The target is a nucleotidyltransferase domain-containing protein from Saccharopolyspora.

Target sequence: MSLIGSLGAGTADEHSDIDLAWVVPDGTVAQCVERLPGLLGSVAEVASVRSSPEFQRSTVRRLIFARFRGVPLFWRLDLAIWAASRAFDETADVDNPDARGTEWSLPESAAMNAIGACKSVLRGQFENADGLLSRGFQRIGAPDPGGDWHDRFAELVRAVAERDPGLTELSREIVGLAAELR

Starting minibinder sequence: MSKEDKNYIKILIYPDGEIIIDVNSDVDPDEVDEEERKKVKELKKEAKEQLKELGIDKVKINMQGVDLEPLFRFLMKFIALFVKFKKEESK

In silico complex, binder last:
Amino acid sequence: MSLIGSLGAGTADEHSDIDLAWVVPDGTVAQCVERLPGLLGSVAEVASVRSSPEFQRSTVRRLIFARFRGVPLFWRLDLAIWAASRAFDETADVDNPDARGTEWSLPESAAMNAIGACKSVLRGQFENADGLLSRGFQRIGAPDPGGDWHDRFAELVRAVAERDPGLTELSREIVGLAAELR
Amino acid sequence: MSKEDKNYIKILIYPDGEIIIDVNSDVDPDEVDEEERKKVKELKKEAKEQLKELGIDKVKINMQGVDLEPLFRFLMKFIALFVKFKKEESK
């Protein structure tokens, strides 16, 4: 499988291969989110489901990120769920403290930066790849060795797995992805 | 849609049952040959038929090439489930 045709991703601002906007009736957002893991699992084995902290408790908008096993690593689902009355209103709950939830895992977010860097290299967007690697190091407070892309990438992934052993399997997958870049 | 957004699929699923699918790829429309255009038409027809079987009559699919076909087919599985979920919750 070619790695071209997939989008890299970070935690909150990322390009992905799947952007889905699901507009639901008012008052049903939380119910839709509650049932979402079961729905996703009936299609493919779910590797992770993450909810954006900014809107994690919102009754009118949610931003959900899902990854799957057995498919290319770039195939991340970025799912925006909107209550119909607020659909695509980018101001909805931006200033609402009651909508906030649990903050991102910084090591997992850095892993997403590493995946995005691989995609950027495949597309010849080397400046973007450099930025994503730098952001990953900043997120986890790890020293960026600089220099060769491969060395920076390998160190970022290693540092991620060191900080969160639960990400060891994902880290191995990311290393495998990079090995195909040559 | 941003000018920097390439090689992704965007799907909008509305409460009234309208679905808009926008397949944004690197394919140059001027370089798509007749064989590829036929494959695109067949893929869009297949997707619309699957959605029609689920009761979805208002579908617009914007697609210029088949380079994202495997991702599109994977994504179609999710659309069908979200439609079924909506129907079950309305009962």

All structures and outcomes here are computed rather than measured, and real binding may differ.

Which direction does binding move with p.Lys77Leu in the starting binder?

Prediction: Downward. Lys77, on the binder's second helix, rests against target Val43. Leucine removes the charge and might seem a natural partner for valine, but the mutant cannot be placed reliably on the target, so its contacts offer no explanation. The starting design remains the template, the best design so far.

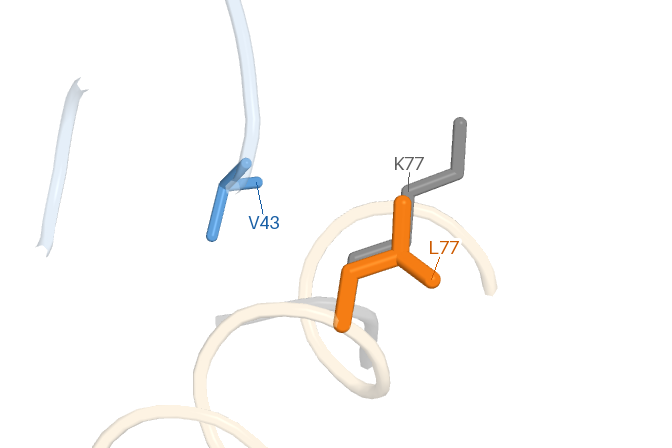
Close-up of p.Lys77Leu beside target Val43, with the old side chain gray, the new one orange and the target blue. The close-ups each come from a single predicted structure, whose polar contacts are dashed; the text counts only contacts that most of the models share.

I only have budget for mutants that improve binding. Does p.Ile13Leu qualify?

Prediction: It doesn't; expected binding is about flat. Ile13, on the binder's first strand, forms backbone hydrogen bonds with target Ala21 and Val23 and lies against target Trp22. Leucine keeps these and adds target Leu20, while binder Tyr14 loses touch with target Val23. The two similarly sized hydrophobic residues seem interchangeable here, and the template keeps isoleucine.

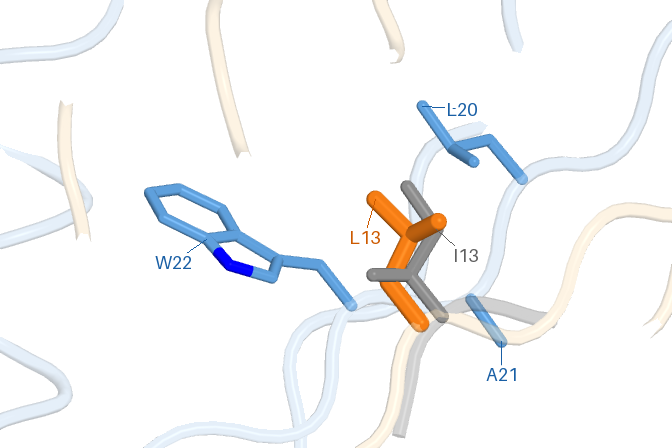
The p.Ile13Leu site with target Leu20, Ala21 and Trp22.

Does p.Phe78Ile compromise binding relative to the template?

Prediction: No, it's a large computed improvement. Phe78, on the binder's second helix, meets target Leu40, Val43 and Phe68, and isoleucine keeps Leu40 and Val43. Nearby, binder Phe74 trades target Val71 for Val43. A smaller hydrophobic side chain may let the helix settle more comfortably on this nonpolar patch. The mutation joins the template.

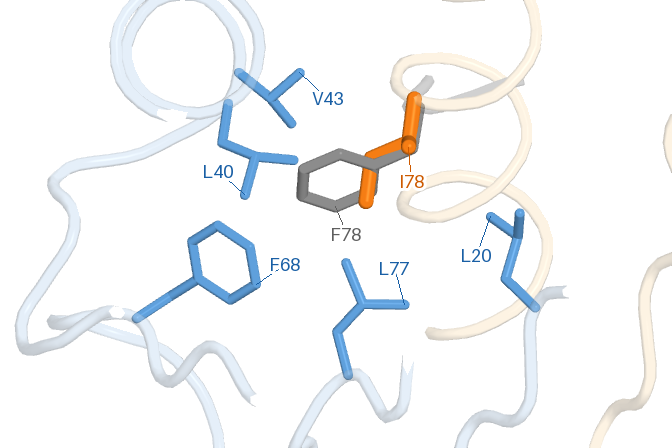
The p.Phe78Ile site among target Leu20, Leu40, Val43, Phe68 and Leu77.

Does p.Phe74Ile weaken binding?

Prediction: Yes, it is expected to weaken it greatly. One helical turn from position 78, binder Phe74 spans target Val43, Ala44, Phe68 and Trp75. With isoleucine, no dependable bound arrangement emerges. The broad ring probably fills a space beside the target's aromatic residues that a shorter, branched side chain cannot.

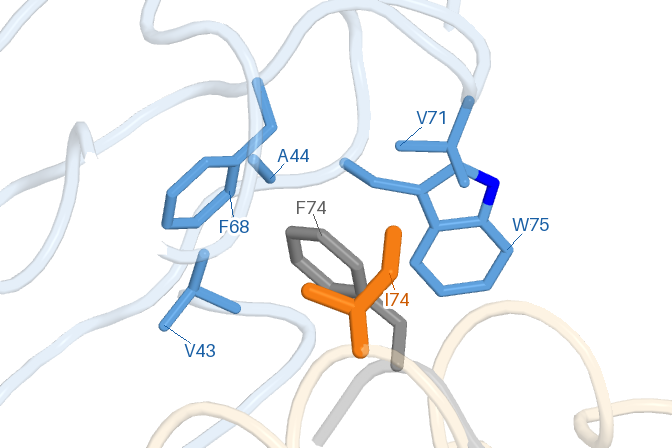
The p.Phe74Ile site among target Val43, Ala44, Phe68, Val71 and Trp75.

So if I introduce p.Pro70Ile, does binding go down?

Prediction: Yes, modelled binding drops sharply. Pro70, early in the binder's second helix, sits against target Trp75. Isoleucine touches target Leu7 instead, and binder Asn7 picks up target Ser16. Proline rings often stack well on tryptophan, and the new contacts apparently cannot replace that fit.

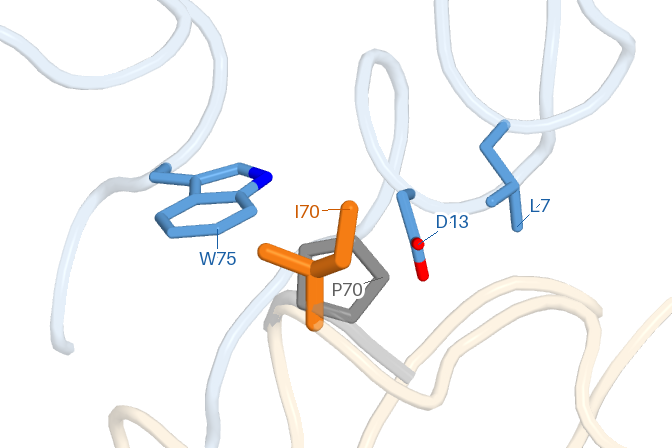
The p.Pro70Ile site with target Leu7, Asp13 and Trp75.

Which direction does binding move with p.Ile13Gly?

Prediction: Steeply downward. Binder Ile13 pairs its backbone with target Ala21 and Val23 and leans on target Trp22, whereas the mutant's placement is uncertain. Glycine could in principle make the same hydrogen bonds, but it offers no side chain and tends to loosen strands. Since leucine is tolerated, this position probably needs hydrophobic bulk.

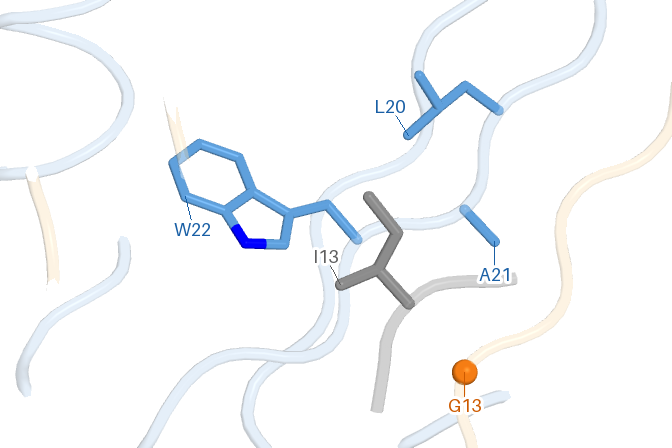
The p.Ile13Gly mutant laid onto the template's pose, with target Leu20, Ala21 and Trp22.

My budget covers only improvements. Does p.Lys77Phe qualify?

Prediction: It doesn't; computed binding goes far down. Binder Lys77 lies along target Val43, and with phenylalanine there is no trustworthy pose to compare. A rigid ring may fit poorly where a flexible chain can adapt, though no contact confirms this. The template still carries only p.Phe78Ile.

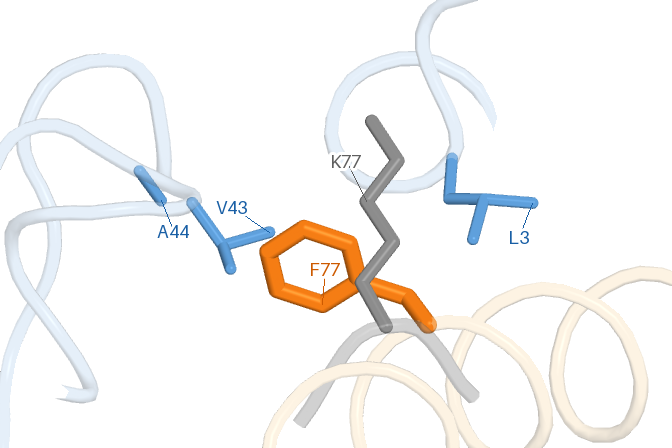
The p.Lys77Phe site with target Leu3, Val43 and Ala44.

Does p.Leu81Ala compromise binding relative to the template?

Prediction: No, it's a predicted improvement. Leu81, on the binder's second helix, presses on target Val43, while alanine only grazes target Leu39, Ser42 and Val43. Binder Ile78 now reaches target Phe68 and binder Lys86 reaches target Trp22, although binder Phe85 loses target Cys32. Less bulk facing the target's helix may let neighboring residues fit better. The mutation is carried forward alongside p.Phe78Ile.

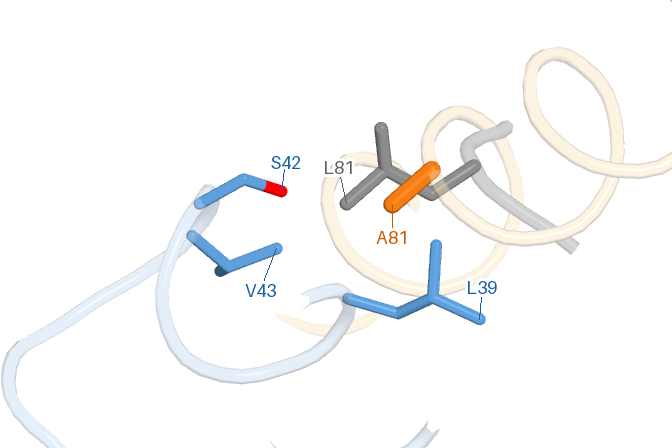
The p.Leu81Ala site with target Leu39, Ser42 and Val43.

Does p.Leu75Ala weaken binding?

Prediction: No, it strengthens modelled binding greatly. Leu75, on the same binder helix, contacts Ile18 in a target strand, which alanine hardly reaches. Binder Leu71 gains target Asp17, while binder Pro15, Phe74 and Ile78 lose target Pro25, Ala44 and Phe68, respectively. The contacts alone do not explain so large a gain, but leucine may crowd the place where the binder's helix meets the target's strand. The template takes this mutation too.

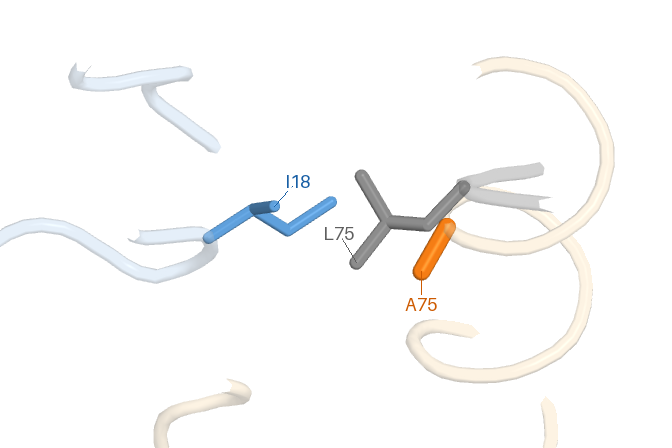
The p.Leu75Ala site beside target Ile18.

So if I introduce p.Lys10Arg, does binding go down?

Prediction: No, it is expected to hold about steady. Lys10, on the binder's first strand, only brushes target Asp19, and arginine does the same. Both are positive, yet neither forms a salt bridge with that aspartate, which may be why the exchange matters little. Lysine stays.

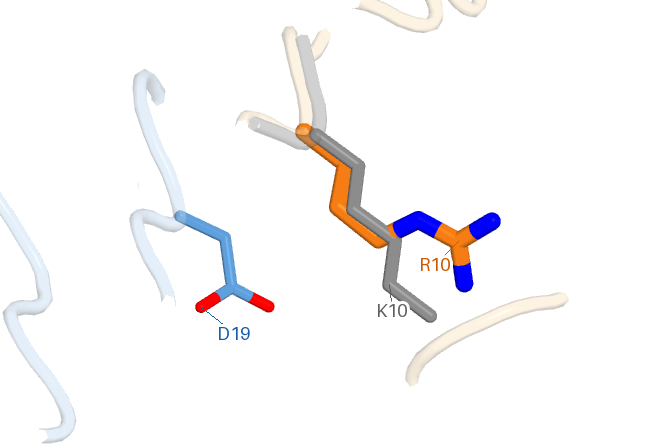
The p.Lys10Arg site beside target Asp19.

Which direction does binding move with p.Lys77Ile?

Prediction: Nowhere; computed binding stays roughly flat. In the current template, binder Lys77 forms a hydrogen bond to the backbone of target Val43, and isoleucine replaces this with a nonpolar contact to the same residue. The charge therefore seems dispensable in this setting. Leucine and phenylalanine fare worse in earlier templates, so the difference could reflect side-chain shape or the surrounding mutations. The template keeps lysine.

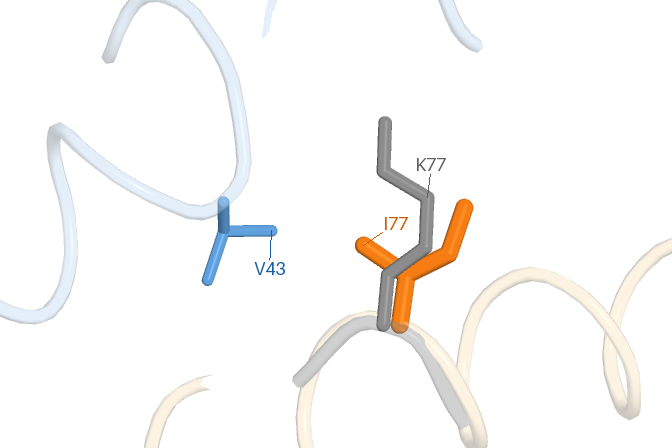
The p.Lys77Ile site beside target Val43.

I can only afford mutants that bind better. Does p.Lys3Thr qualify?

Prediction: It doesn't; predicted binding is essentially flat. Position 3 lies in the binder's N-terminal loop, where neither residue holds a lasting contact with the target. Binder Asn7 gains a backbone hydrogen bond to target Ser16, and binder Leu71 shifts from target Asp17 to Ser16, with no evident net benefit. The mutation is left out.

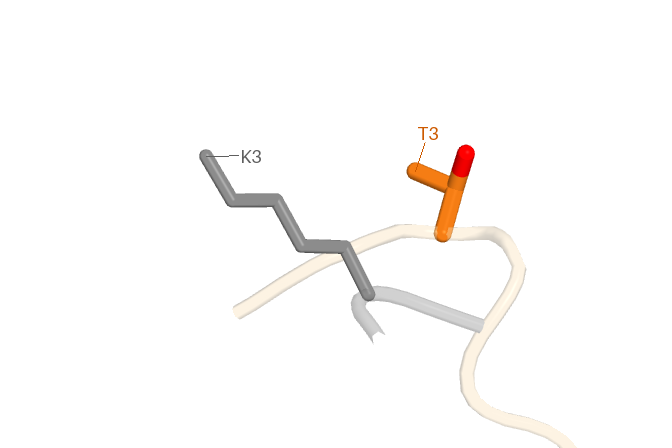
The p.Lys3Thr site, with the template laid onto the mutant's pose and no target residue close enough to draw.

Does p.Phe85Asp compromise binding relative to the template?

Prediction: No, modelled binding about matches it. Phe85, late in the binder's second helix, lies against target Trp22, Arg35 and Leu39. Aspartate gives up Trp22, keeps Leu39 and forms a salt bridge with Arg35. Binder Pro15 also gains target Pro25, and binder Glu89 gains target Arg35. Charge pairing plausibly offsets the lost aromatic packing, and the template retains phenylalanine.

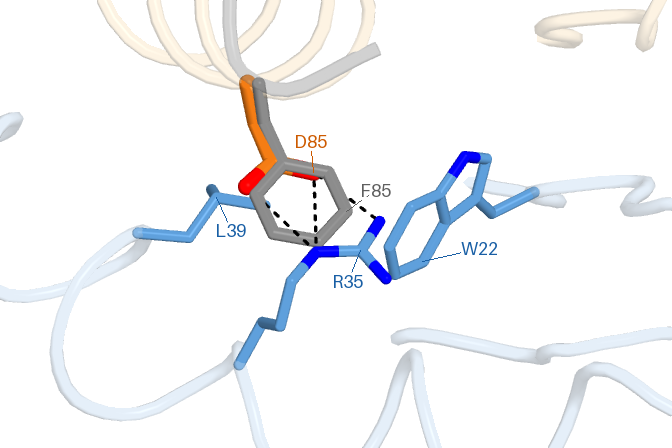
The p.Phe85Asp site with target Trp22, Arg35 and Leu39.

Does p.Ile9Arg weaken binding?

Prediction: Yes, expected binding is far weaker. Ile9, on the binder's first strand, pairs backbone to backbone with target Asp17 and Asp19. Arginine keeps the Asp19 pairing and hydrogen bonds to target Ser16, but both it and binder Leu71 lose Asp17. Despite the acidic neighbors, no salt bridge appears. The long, charged side chain probably disturbs a strand pairing that beta-branched isoleucine supports.

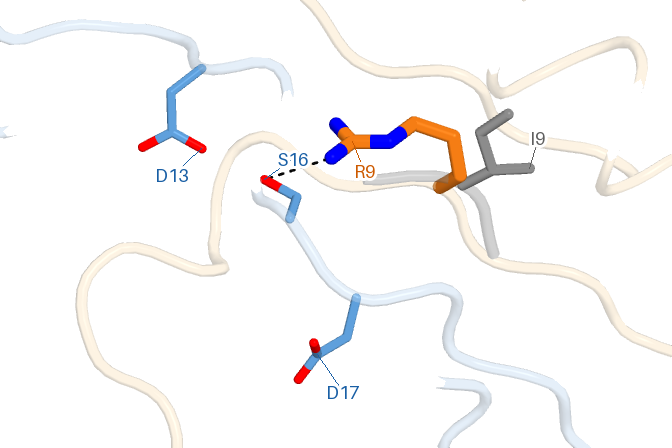
The p.Ile9Arg site with target Asp13, Ser16 and Asp17.

So if I introduce p.Ser2Tyr, does binding go down?

Prediction: No, computed binding holds roughly steady. Neither serine nor tyrosine at this spot in the binder's N-terminal loop touches the target consistently, so the added ring appears to have no partner. The template is unchanged.

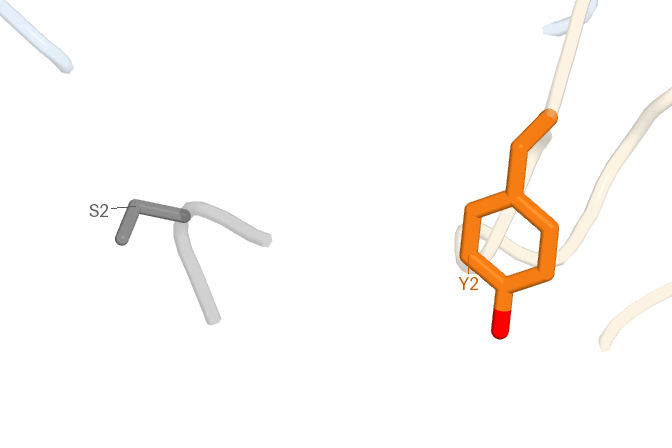
The p.Ser2Tyr site, with the template laid onto the mutant's pose and no target residue close enough to draw.

Which design ranks best overall?

Prediction: The one combining p.Leu75Ala, p.Phe78Ile and p.Leu81Ala. It ranks far above the start, and its interface is modelled with confidence.

Its sequence: MSKEDKNYIKILIYPDGEIIIDVNSDVDPDEVDEEERKKVKELKKEAKEQLKELGIDKVKINMQGVDLEPLFRFAMKIIAAFVKFKKEESK

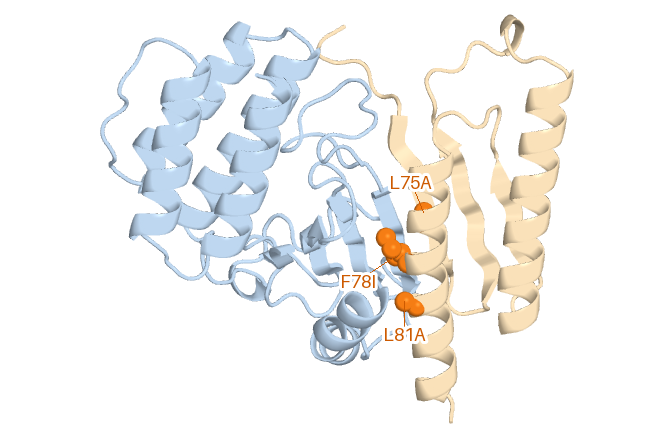
The whole final complex, with the target pale blue, the binder pale orange and the side chains that differ from the start as orange spheres.

What does this target want from a binder?

The predictions favor a strand that pairs with the target's backbone, through binder Ile9, Ile11 and Ile13 running along target Asp17, Asp19, Ala21 and Val23. Isoleucine suits position 9, and either isoleucine or leucine suits position 13. Binder Leu12 and Tyr14 also meet target Phe88, though neither is varied here.

They also favor a neighboring helix with a hydrophobic face of carefully matched size. That means binder Pro70 against target Trp75, and an aromatic ring at binder position 74 against target Phe68 and Trp75. Further along, smaller residues do better: isoleucine at 78 and alanine at 75 and 81. Binder Phe82, also not varied, covers target Leu20, Trp22, Leu39 and Leu79, while binder position 85 can meet target Arg35 with either a ring or a negative charge.

The predictions argue against arginine at binder position 9, glycine at 13, isoleucine at 70 or 74 and, at least in the templates tried, leucine or phenylalanine at 77. The substitutions at positions 2, 3 and 10 are expected to make little difference.